The target was arsenate reductase from Pseudomonadota, possibly a single domain of the protein.

Target sequence: MTESTITDKATTTTVYGIKNCDTMKKALGWLDTHGIEFVFHDYKQSGISEQTLAAWVERLGLAKLVNRRGTTWRKLSDNDKEKFGPGKPPADAITMLRNHPSMIKRPIIVRGEACLSGFSEADYSRFFEN

Its binding site was a mostly basic surface of helices and loops. It included the stretch from Asn67 to Lys75, along with Lys44, Ser102, Lys105, Arg106 and a patch running from Ile18 to Lys26.

The starting design, an 87-residue minibinder: SALEALLRLMREDPELRELARELVENGAENKELAKKQFDLIFDYIVKNASEEDLEIIDDNYYYDDEDDESFDELHKEYIEGIRKFLQ

Structure prediction before any mutation:
């Protein structure tokens, strides 16, 4: 998918992530092979708003949105890591995700009200069937 | 890729090579040990690698820790790559 212009939000599929990530290459390749049109948003290169992140937190939950396996997460202090804990208000975590986008789980697929985190062929087949 | 960055770092760092060897020797058949050994490797890299290499790894090293298939694919790729390097 290389076309960037889509005018109907309810039918537009947007894929968020980091272009050169190994998992992203698998996901985008799957979409291309299956003829699925999408808009790609590289949130490291182009940024991402806290409003968008807040919406994802509401839809997916903060735990499903945070990548804890990368080097940015590993550098965080214990106090900063605690901001992502259960029962915490999400505002500080959202600010940290905006400032350090590699801590956002990827890909994120958004199509209208539907939202999907992570790549698996089974999940994508179910999400995009028909 | 993050694996390519890891292999480059291993050329110049005997301690990192030993951590990677332990992943291959102890973690190839045991996912829980492999996850722990990956943590040791990347904690070491955070303390010892350049900011440029950390960024490459940070952008590229990813698996969904709630999805065993995501980890299985990464685990297989890293074991194969590290074995070839260490031979």
């Amino acid at each position: 998918m290389t076309e960037s212009t889509i005018t109907d939000k309810a039918t537009t599929t947007t894929v968020y992530g980091i272009k050169n990530c190994d998992t992203m290459k698998k996901a985008l390749g799957w979409l291309d092979t299956h003829g699925i049109e999408f808009v790609f948003h590289d949130y490291k290169q182009s940024g991402i708003s806290e409003q968008t992140l807040a919406a994802w937190v509401e839809r997916l939950g903060l735990a499903k949105l945070v990548n804890r396996r990368g080097t940015t997460w590993r550098k965080l202090s214990d106090n900063d890591k605690e901001k992502f804990g259960p029962g915490k208000p999400p505002a500080d975590a959202i600010t940290m995700l905006r400032n350090h986008p590699s801590m956002i789980k990827r890909p994120i697929i958004v199509r209208g009200e539907a939202c999907l985190s992570g790549f698996s062929e089974a999940d994508y087949s179910r999400f995009f069937e028909n | 890729s993050a694996l390519e960055a890891l292999l480059r770092l291993m050329r110049e760092d005997p301690e990192l090579r030993e951590l990677a060897r332990e992943l291959v020797e102890n973690g190839a058949e045991n996912k829980e040990l492999a996850k722990k050994q990956f943590d040791l490797i990347f904690d070491y890299i955070v303390k010892n690698a350049s900011e440029e290499d950390l960024e490459i790894i940070d952008d590229n090293y990813y698996y969904d820790d709630e999805d065993d298939e995501s980890f299985d694919e990464l685990h297989k790729e890293y074991i194969e790559g590290i074995r070839k390097f260490l031979q």

The binder faced the site mainly with helices 3 and 4 and the loop after them. All structures and binding effects described here were computed, not measured. Each candidate was made from, and compared with, the best design so far, called the working design. Replacements always refer to the binder.

Taken on its own, Asp65His was predicted to disfavor binding. In the binder's loop, Asp65 had formed salt bridges with target Arg69 and Lys105, whereas histidine only grazed Arg69. Binder Tyr62 also lost its contact with target Asn67 and its hydrogen bond to the Arg106 backbone. A largely neutral ring was probably a poor substitute for a carboxylate between two positive side chains.

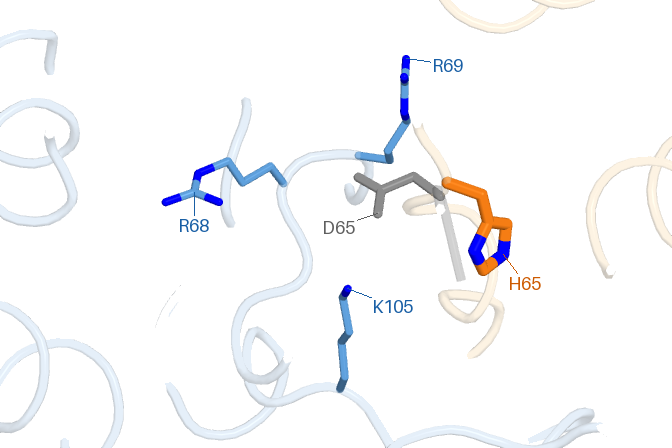
Asp65His, with the old side chain in gray, the new one in orange, and target Arg68, Arg69 and Lys105 in blue. Dashes in these pictures mark polar contacts in a single prediction; a bond that most other predictions lack is treated as absent in the text.

Following Ala2Gly, Asp65Glu and Glu66Asn, the modelled complex showed essentially unchanged binding. Binder Glu65 kept the salt bridges to target Arg69 and Lys105, suggesting that charge mattered more than length there. Binder Asn66 gave up a bridge to target Lys64, and Gly2 lost a faint contact with target Asp22, at no evident net cost. The starting sequence remained the working design.

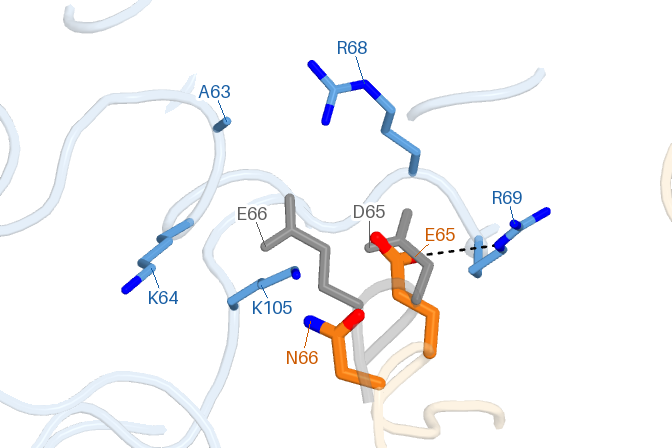
Asp65Glu and Glu66Asn near target Lys64, Arg69 and Lys105.

The Ala2Gly candidate's affinity was estimated to be close to that of the working design. This helix 1 alanine had only brushed target Asp22, so removing its methyl group presumably took little from the interface. The replacement was not kept.

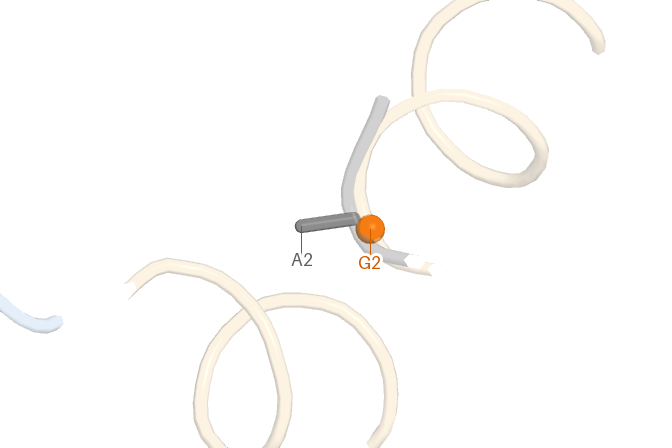
Ala2Gly, with no target residue near enough to be drawn.

With Tyr62Trp in place, the binder was expected to bind about equally well. The loop tyrosine had rested against target Thr23, Asn67, Lys105 and Arg106, and tryptophan covered the same residues. The hydrogen bonds to Thr23 and the Arg106 backbone disappeared, as did the bridge from binder Asp65 to target Lys105, while binder Asp58 gained packing against target Ser102. A broad aromatic surface seemed to be the main requirement, and tyrosine stayed.

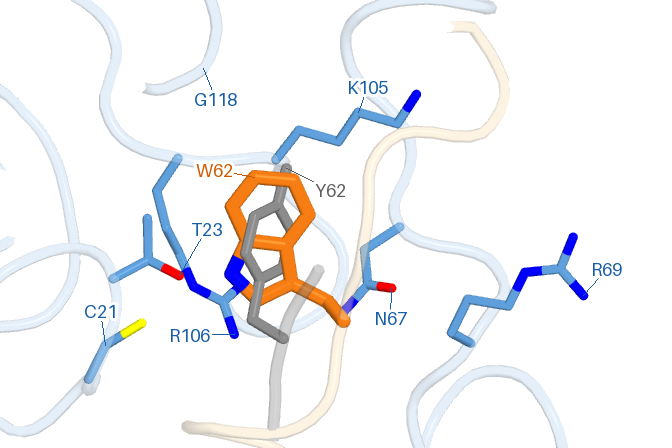
Tyr62Trp among target Thr23, Asn67, Lys105 and Arg106.

Phe42Tyr, Glu55Asp and Asp59Glu together: a predicted regression from the working design. On helix 4, the shorter Asp55 no longer reached target Lys44, although Glu59 kept its own bridge to that lysine and added contact with target Ile18. On helix 3, Tyr42 lay against target Arg74 as phenylalanine had. The lost salt bridge was a plausible cause, but the replacements were not tested separately.

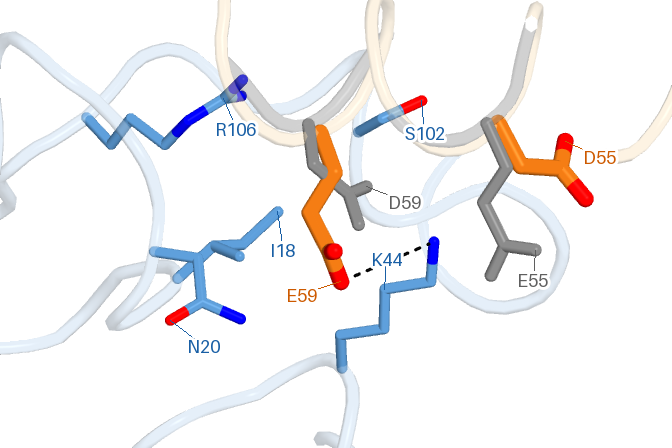
Asp59Glu and Glu55Asp near target Ile18, Lys44 and Arg106.

Next came Leu54Ile, Asp58Glu and Glu66Asp, which together worsened predicted binding. On helix 4, Asp58 had hydrogen-bonded to the backbones and side chains of target Thr71 and Thr72, and to Ser102. Glutamate kept those bonds, though its extra length may have fitted less comfortably. Binder Ile54 lost a backbone hydrogen bond to target Thr71, and Asp66 paired with target Lys105 instead of Lys64. No single replacement could be blamed.

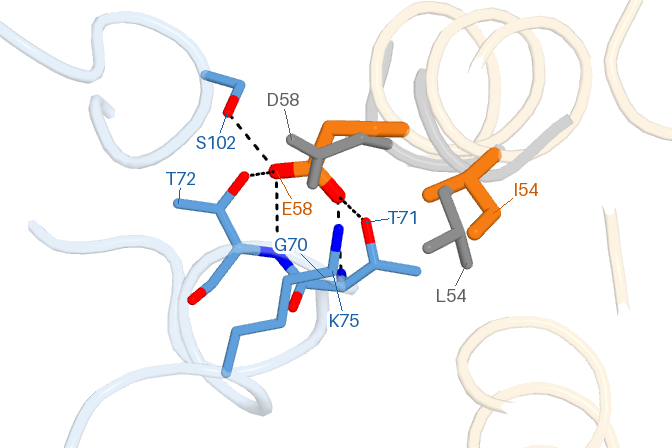
Asp58Glu and Leu54Ile beside target Thr71, Thr72 and Ser102.

By itself, Asp58Gln appeared in the predictions to disfavor binding. Glutamine still bonded to the backbones of target Thr71 and Thr72, but lost the side-chain bonds to Thr72 and Ser102. New bonds to Ser102, from the glutamine to its backbone and from binder Asp59, did not compensate. This cluster of backbone amides and hydroxyls probably suited a compact, charged acceptor better than a longer, neutral amide.

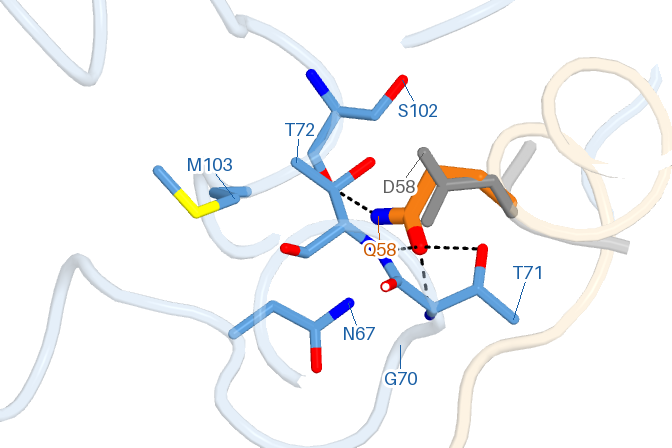
Asp58Gln with target Gly70, Thr71, Thr72 and Ser102.

After Asp58His, Asp59Glu and Glu77Gln, the complex showed greatly impaired predicted binding. The binder could not be placed reliably, so there were no new contacts to interpret. A bulky histidine in the hydrogen-bond network of binder Asp58 was a reasonable suspect, although the other replacements could have contributed.

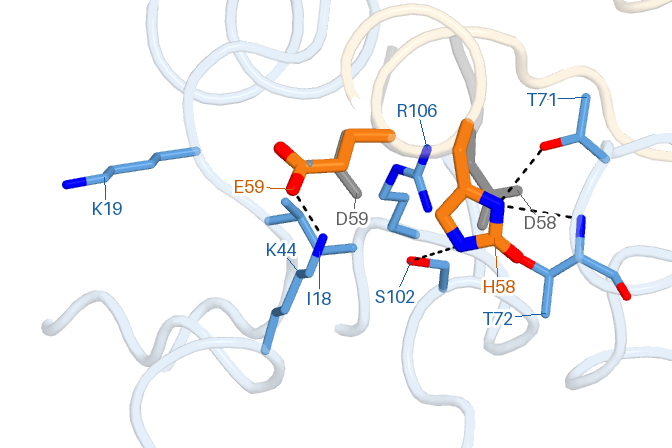
Asp58His and Asp59Glu with target Lys44, Thr71, Thr72 and Arg106.

The affinity of the Phe42Tyr and Glu55Arg candidate was estimated to be lower than that of the working design. Binder Tyr42 stayed against target Arg74 and also reached Thr71. Binder Arg55 put a positive charge where an acid had paired with target Lys44, and Tyr62 lost its bond to the backbone of target Arg106. Both candidates that broke the bridge from position 55 had fared worse, but both also carried Phe42Tyr, leaving the cause open.

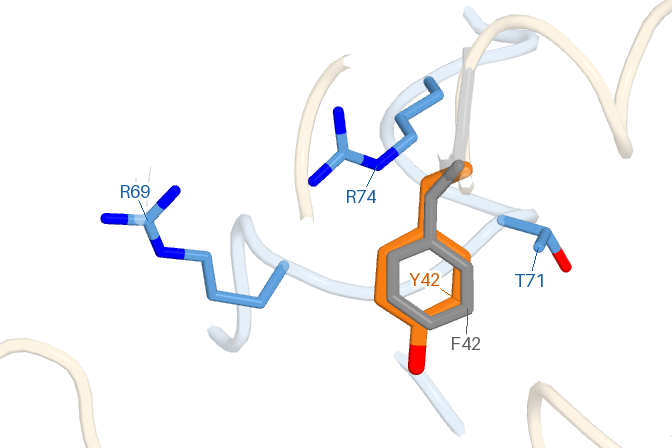
Phe42Tyr near target Arg69, Thr71 and Arg74.

With Ser1Leu and Asp58Arg, the binder was expected to bind far worse. No dependable arrangement of the complex emerged. Binder Ser1 had hardly met target Asp22, so suspicion fell mainly on position 58. Arginine is long, positive and a hydrogen-bond donor, and it probably could not stand in for a small acceptor against target Thr71 and Thr72.

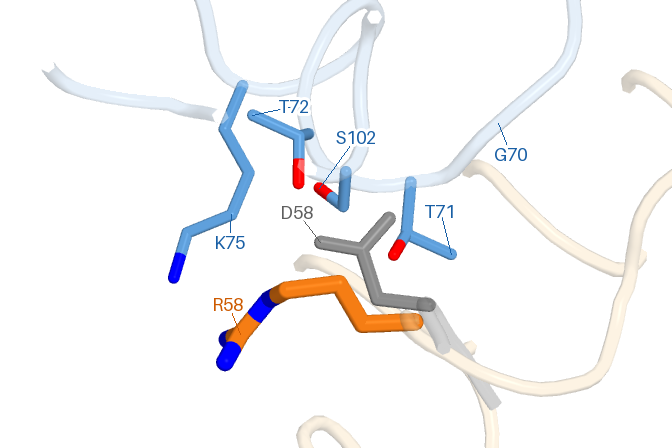
Asp58Arg with target Thr71, Thr72, Lys75 and Ser102.

Ala5Val with Glu77Lys: a predicted improvement on the working design. On helix 5, Glu77 had sat close to the like charge of target Asp22, and lysine turned that encounter into a salt bridge. Binder Glu73 also gained contact with target Lys26. Position 5 had no lasting target contact before or after, so the charge reversal was the likelier explanation, though it was not isolated. Both replacements entered the working design.

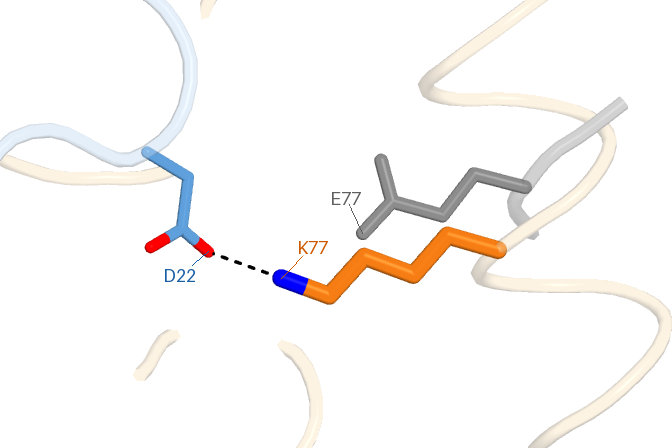
Glu77Lys beside target Asp22.

Following Phe42Asp, Val46Ser and Asp65Ala, the modelled complex showed severely impaired binding. On helix 3, Val46 had nestled against target Thr71, Arg74 and Lys75, but serine reached only Thr71. Binder Asp42 still touched target Arg74, while Ala65 touched Arg69 without the former salt bridge. Binder Leu54, Ile57 and Asp58 each lost an interaction too. Stripping nonpolar surface and a loop charge at once may have loosened the fit around target Thr71.

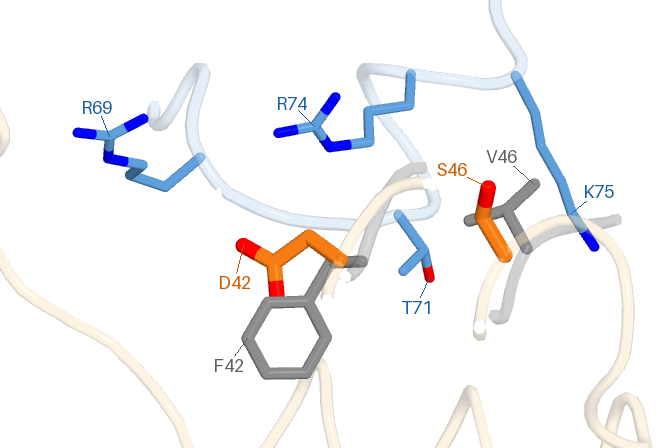
Val46Ser and Phe42Asp facing target Thr71, Arg74 and Lys75.

Taken alone, Met10Ala was predicted to favor binding. Neither side chain at this helix 1 position made a stable target contact, but binder Tyr62 gained contact with target Cys21. The smaller residue may have let the binder settle differently, though the contacts did not establish a mechanism. Met10Ala was carried forward.

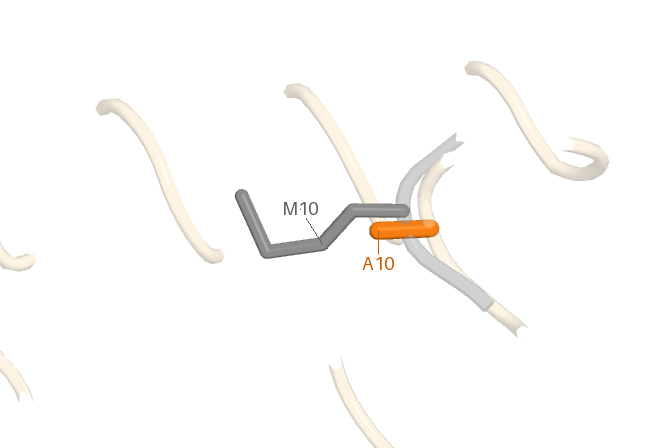
Met10Ala, with no target residue close enough to appear.

Once Asp39Arg, Phe42Arg and Tyr62Arg were introduced, computed binding was much poorer. The prediction gave no trustworthy placement of the binder. Its Asp39 and Phe42 had both engaged target Arg74, and its Tyr62 had lain against target Lys105 and Arg106. The arginines probably brought repulsion to these basic patches while removing a salt bridge and aromatic packing.

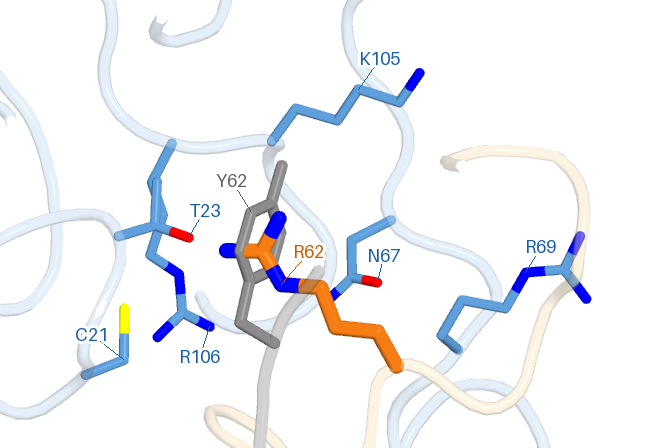
Tyr62Arg, laid onto the earlier design's pose, with target Thr23, Asn67, Lys105 and Arg106.

For the candidate with Lys31Arg, Ser70Glu and Leu74Val, affinity was estimated to be higher than that of the working design. On helix 5, Ser70 had scarcely reached target Thr23, whereas the longer glutamate hydrogen-bonded to it. Binder positions 31 and 74 made no persistent target contact, and Tyr61 lost its packing against target Arg69. The new bond offered the simplest explanation, although effects within the binder could not be excluded. All three replacements were kept.

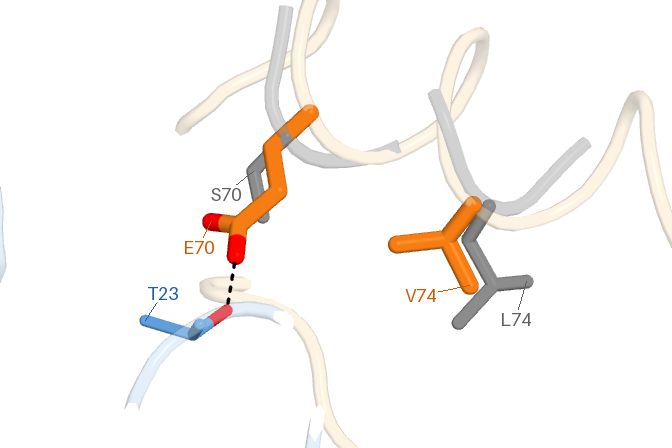
Ser70Glu and Leu74Val with target Thr23.

Given Asp39Glu, Phe42Trp and Asn60Phe, the binder was expected to bind worse. Its Glu39 kept the salt bridges to target Arg69 and Arg74, Trp42 remained against Arg74, and Phe60 made firmer contact with target Asn20. These contacts did not explain the decline. All three side chains were larger, so crowding was possible but unproven.

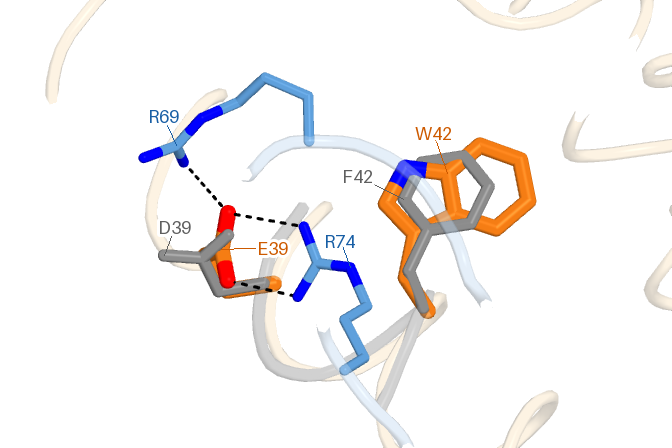
Asp39Glu and Phe42Trp beside target Arg69 and Arg74.

Ile57Arg alone: a large predicted regression from the working design. The helix 4 isoleucine had pressed against target Thr71, and with arginine there the complex could not be modelled with confidence. A long, charged side chain probably fitted badly among the binder's nonpolar residues around that threonine, and it may also have disturbed the binder's own packing.

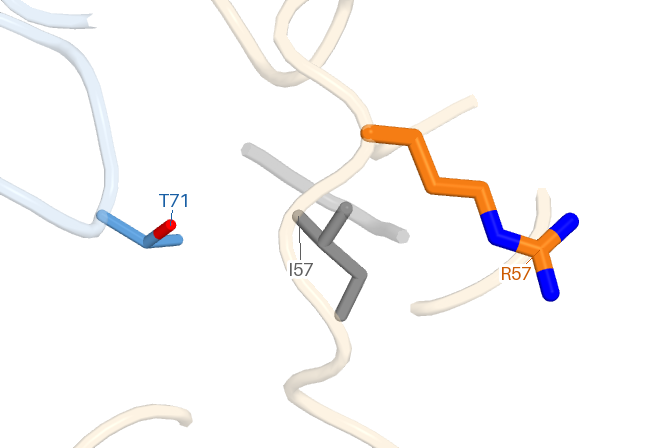
Ile57Arg with target Thr71.

Next came Asp39Gln and Tyr62Asp, which together sharply worsened predicted binding. Binder Gln39 lost the salt bridges to target Arg69 and Arg74. Binder Asp62 gained one to target Arg106 but gave up contact with Cys21, Thr23 and Lys105. Binder Asp64 and Asp65 also released target Lys105, and Glu70 lost its bond to target Thr23. A new charge pair apparently could not offset the combined loss of the ring and the helix 3 acid.

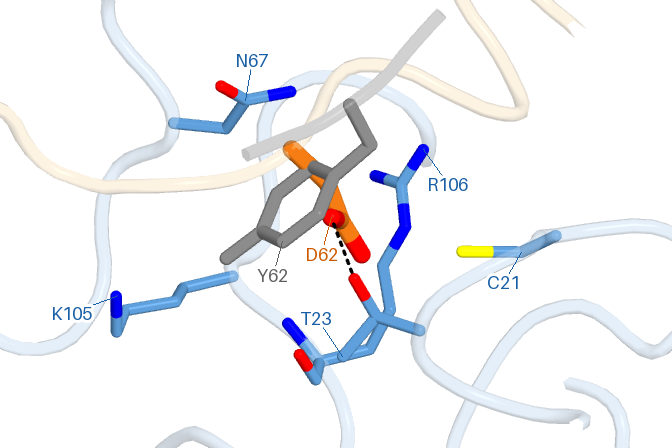
Tyr62Asp among target Cys21, Thr23, Asn67, Lys105 and Arg106.

The best design overall carried Ala5Val, Met10Ala, Lys31Arg, Ser70Glu, Leu74Val and Glu77Lys. It was predicted to bind far better than the starting design, and its interface was modelled with confidence.

Final sequence: SALEVLLRLAREDPELRELARELVENGAENRELAKKQFDLIFDYIVKNASEEDLEIIDDNYYYDDEDDEEFDEVHKKYIEGIRKFLQ

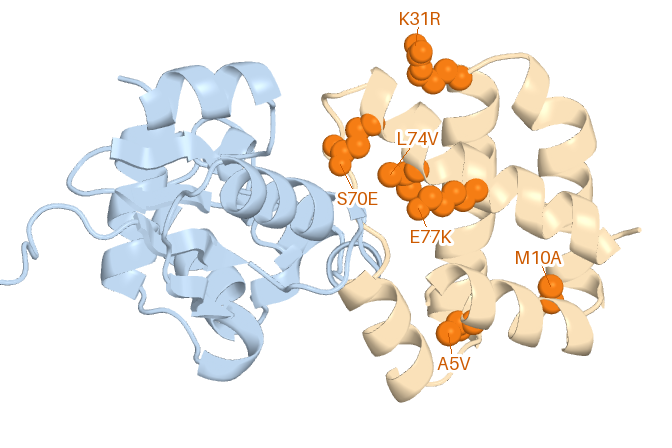
The final complex, with the target in pale blue, the binder in pale orange and the side chains that differ from the start as orange spheres.

The predictions favored a binder that surrounded target Thr71 with nonpolar side chains, here Val46, Leu54 and Ile57, and offered a short carboxylate, Asp58, to target Thr71, Thr72 and Ser102. They also favored an aromatic ring at binder position 62, either tyrosine or tryptophan, and the best design kept Phe42 against target Arg74. Around this core, binder acids met the target's bases: Asp39 and Asp43 at Arg74, Glu55 and Asp59 at Lys44, Asp64 at Lys105, and either aspartate or glutamate at position 65 between Arg69 and Lys105.

Predicted gains came with changes outside that core. These included a small residue at binder position 10 and, in combination with other replacements, a helix 5 that offered Lys77 to target Asp22 and Glu70 to target Thr23. The predictions disfavored arginine at binder position 57 and every candidate that replaced Asp58, removed the charge at 65 or removed the ring at 62. Candidates altering binder positions 39, 42, 46 or 55 also fared worse, though those positions were only changed alongside others.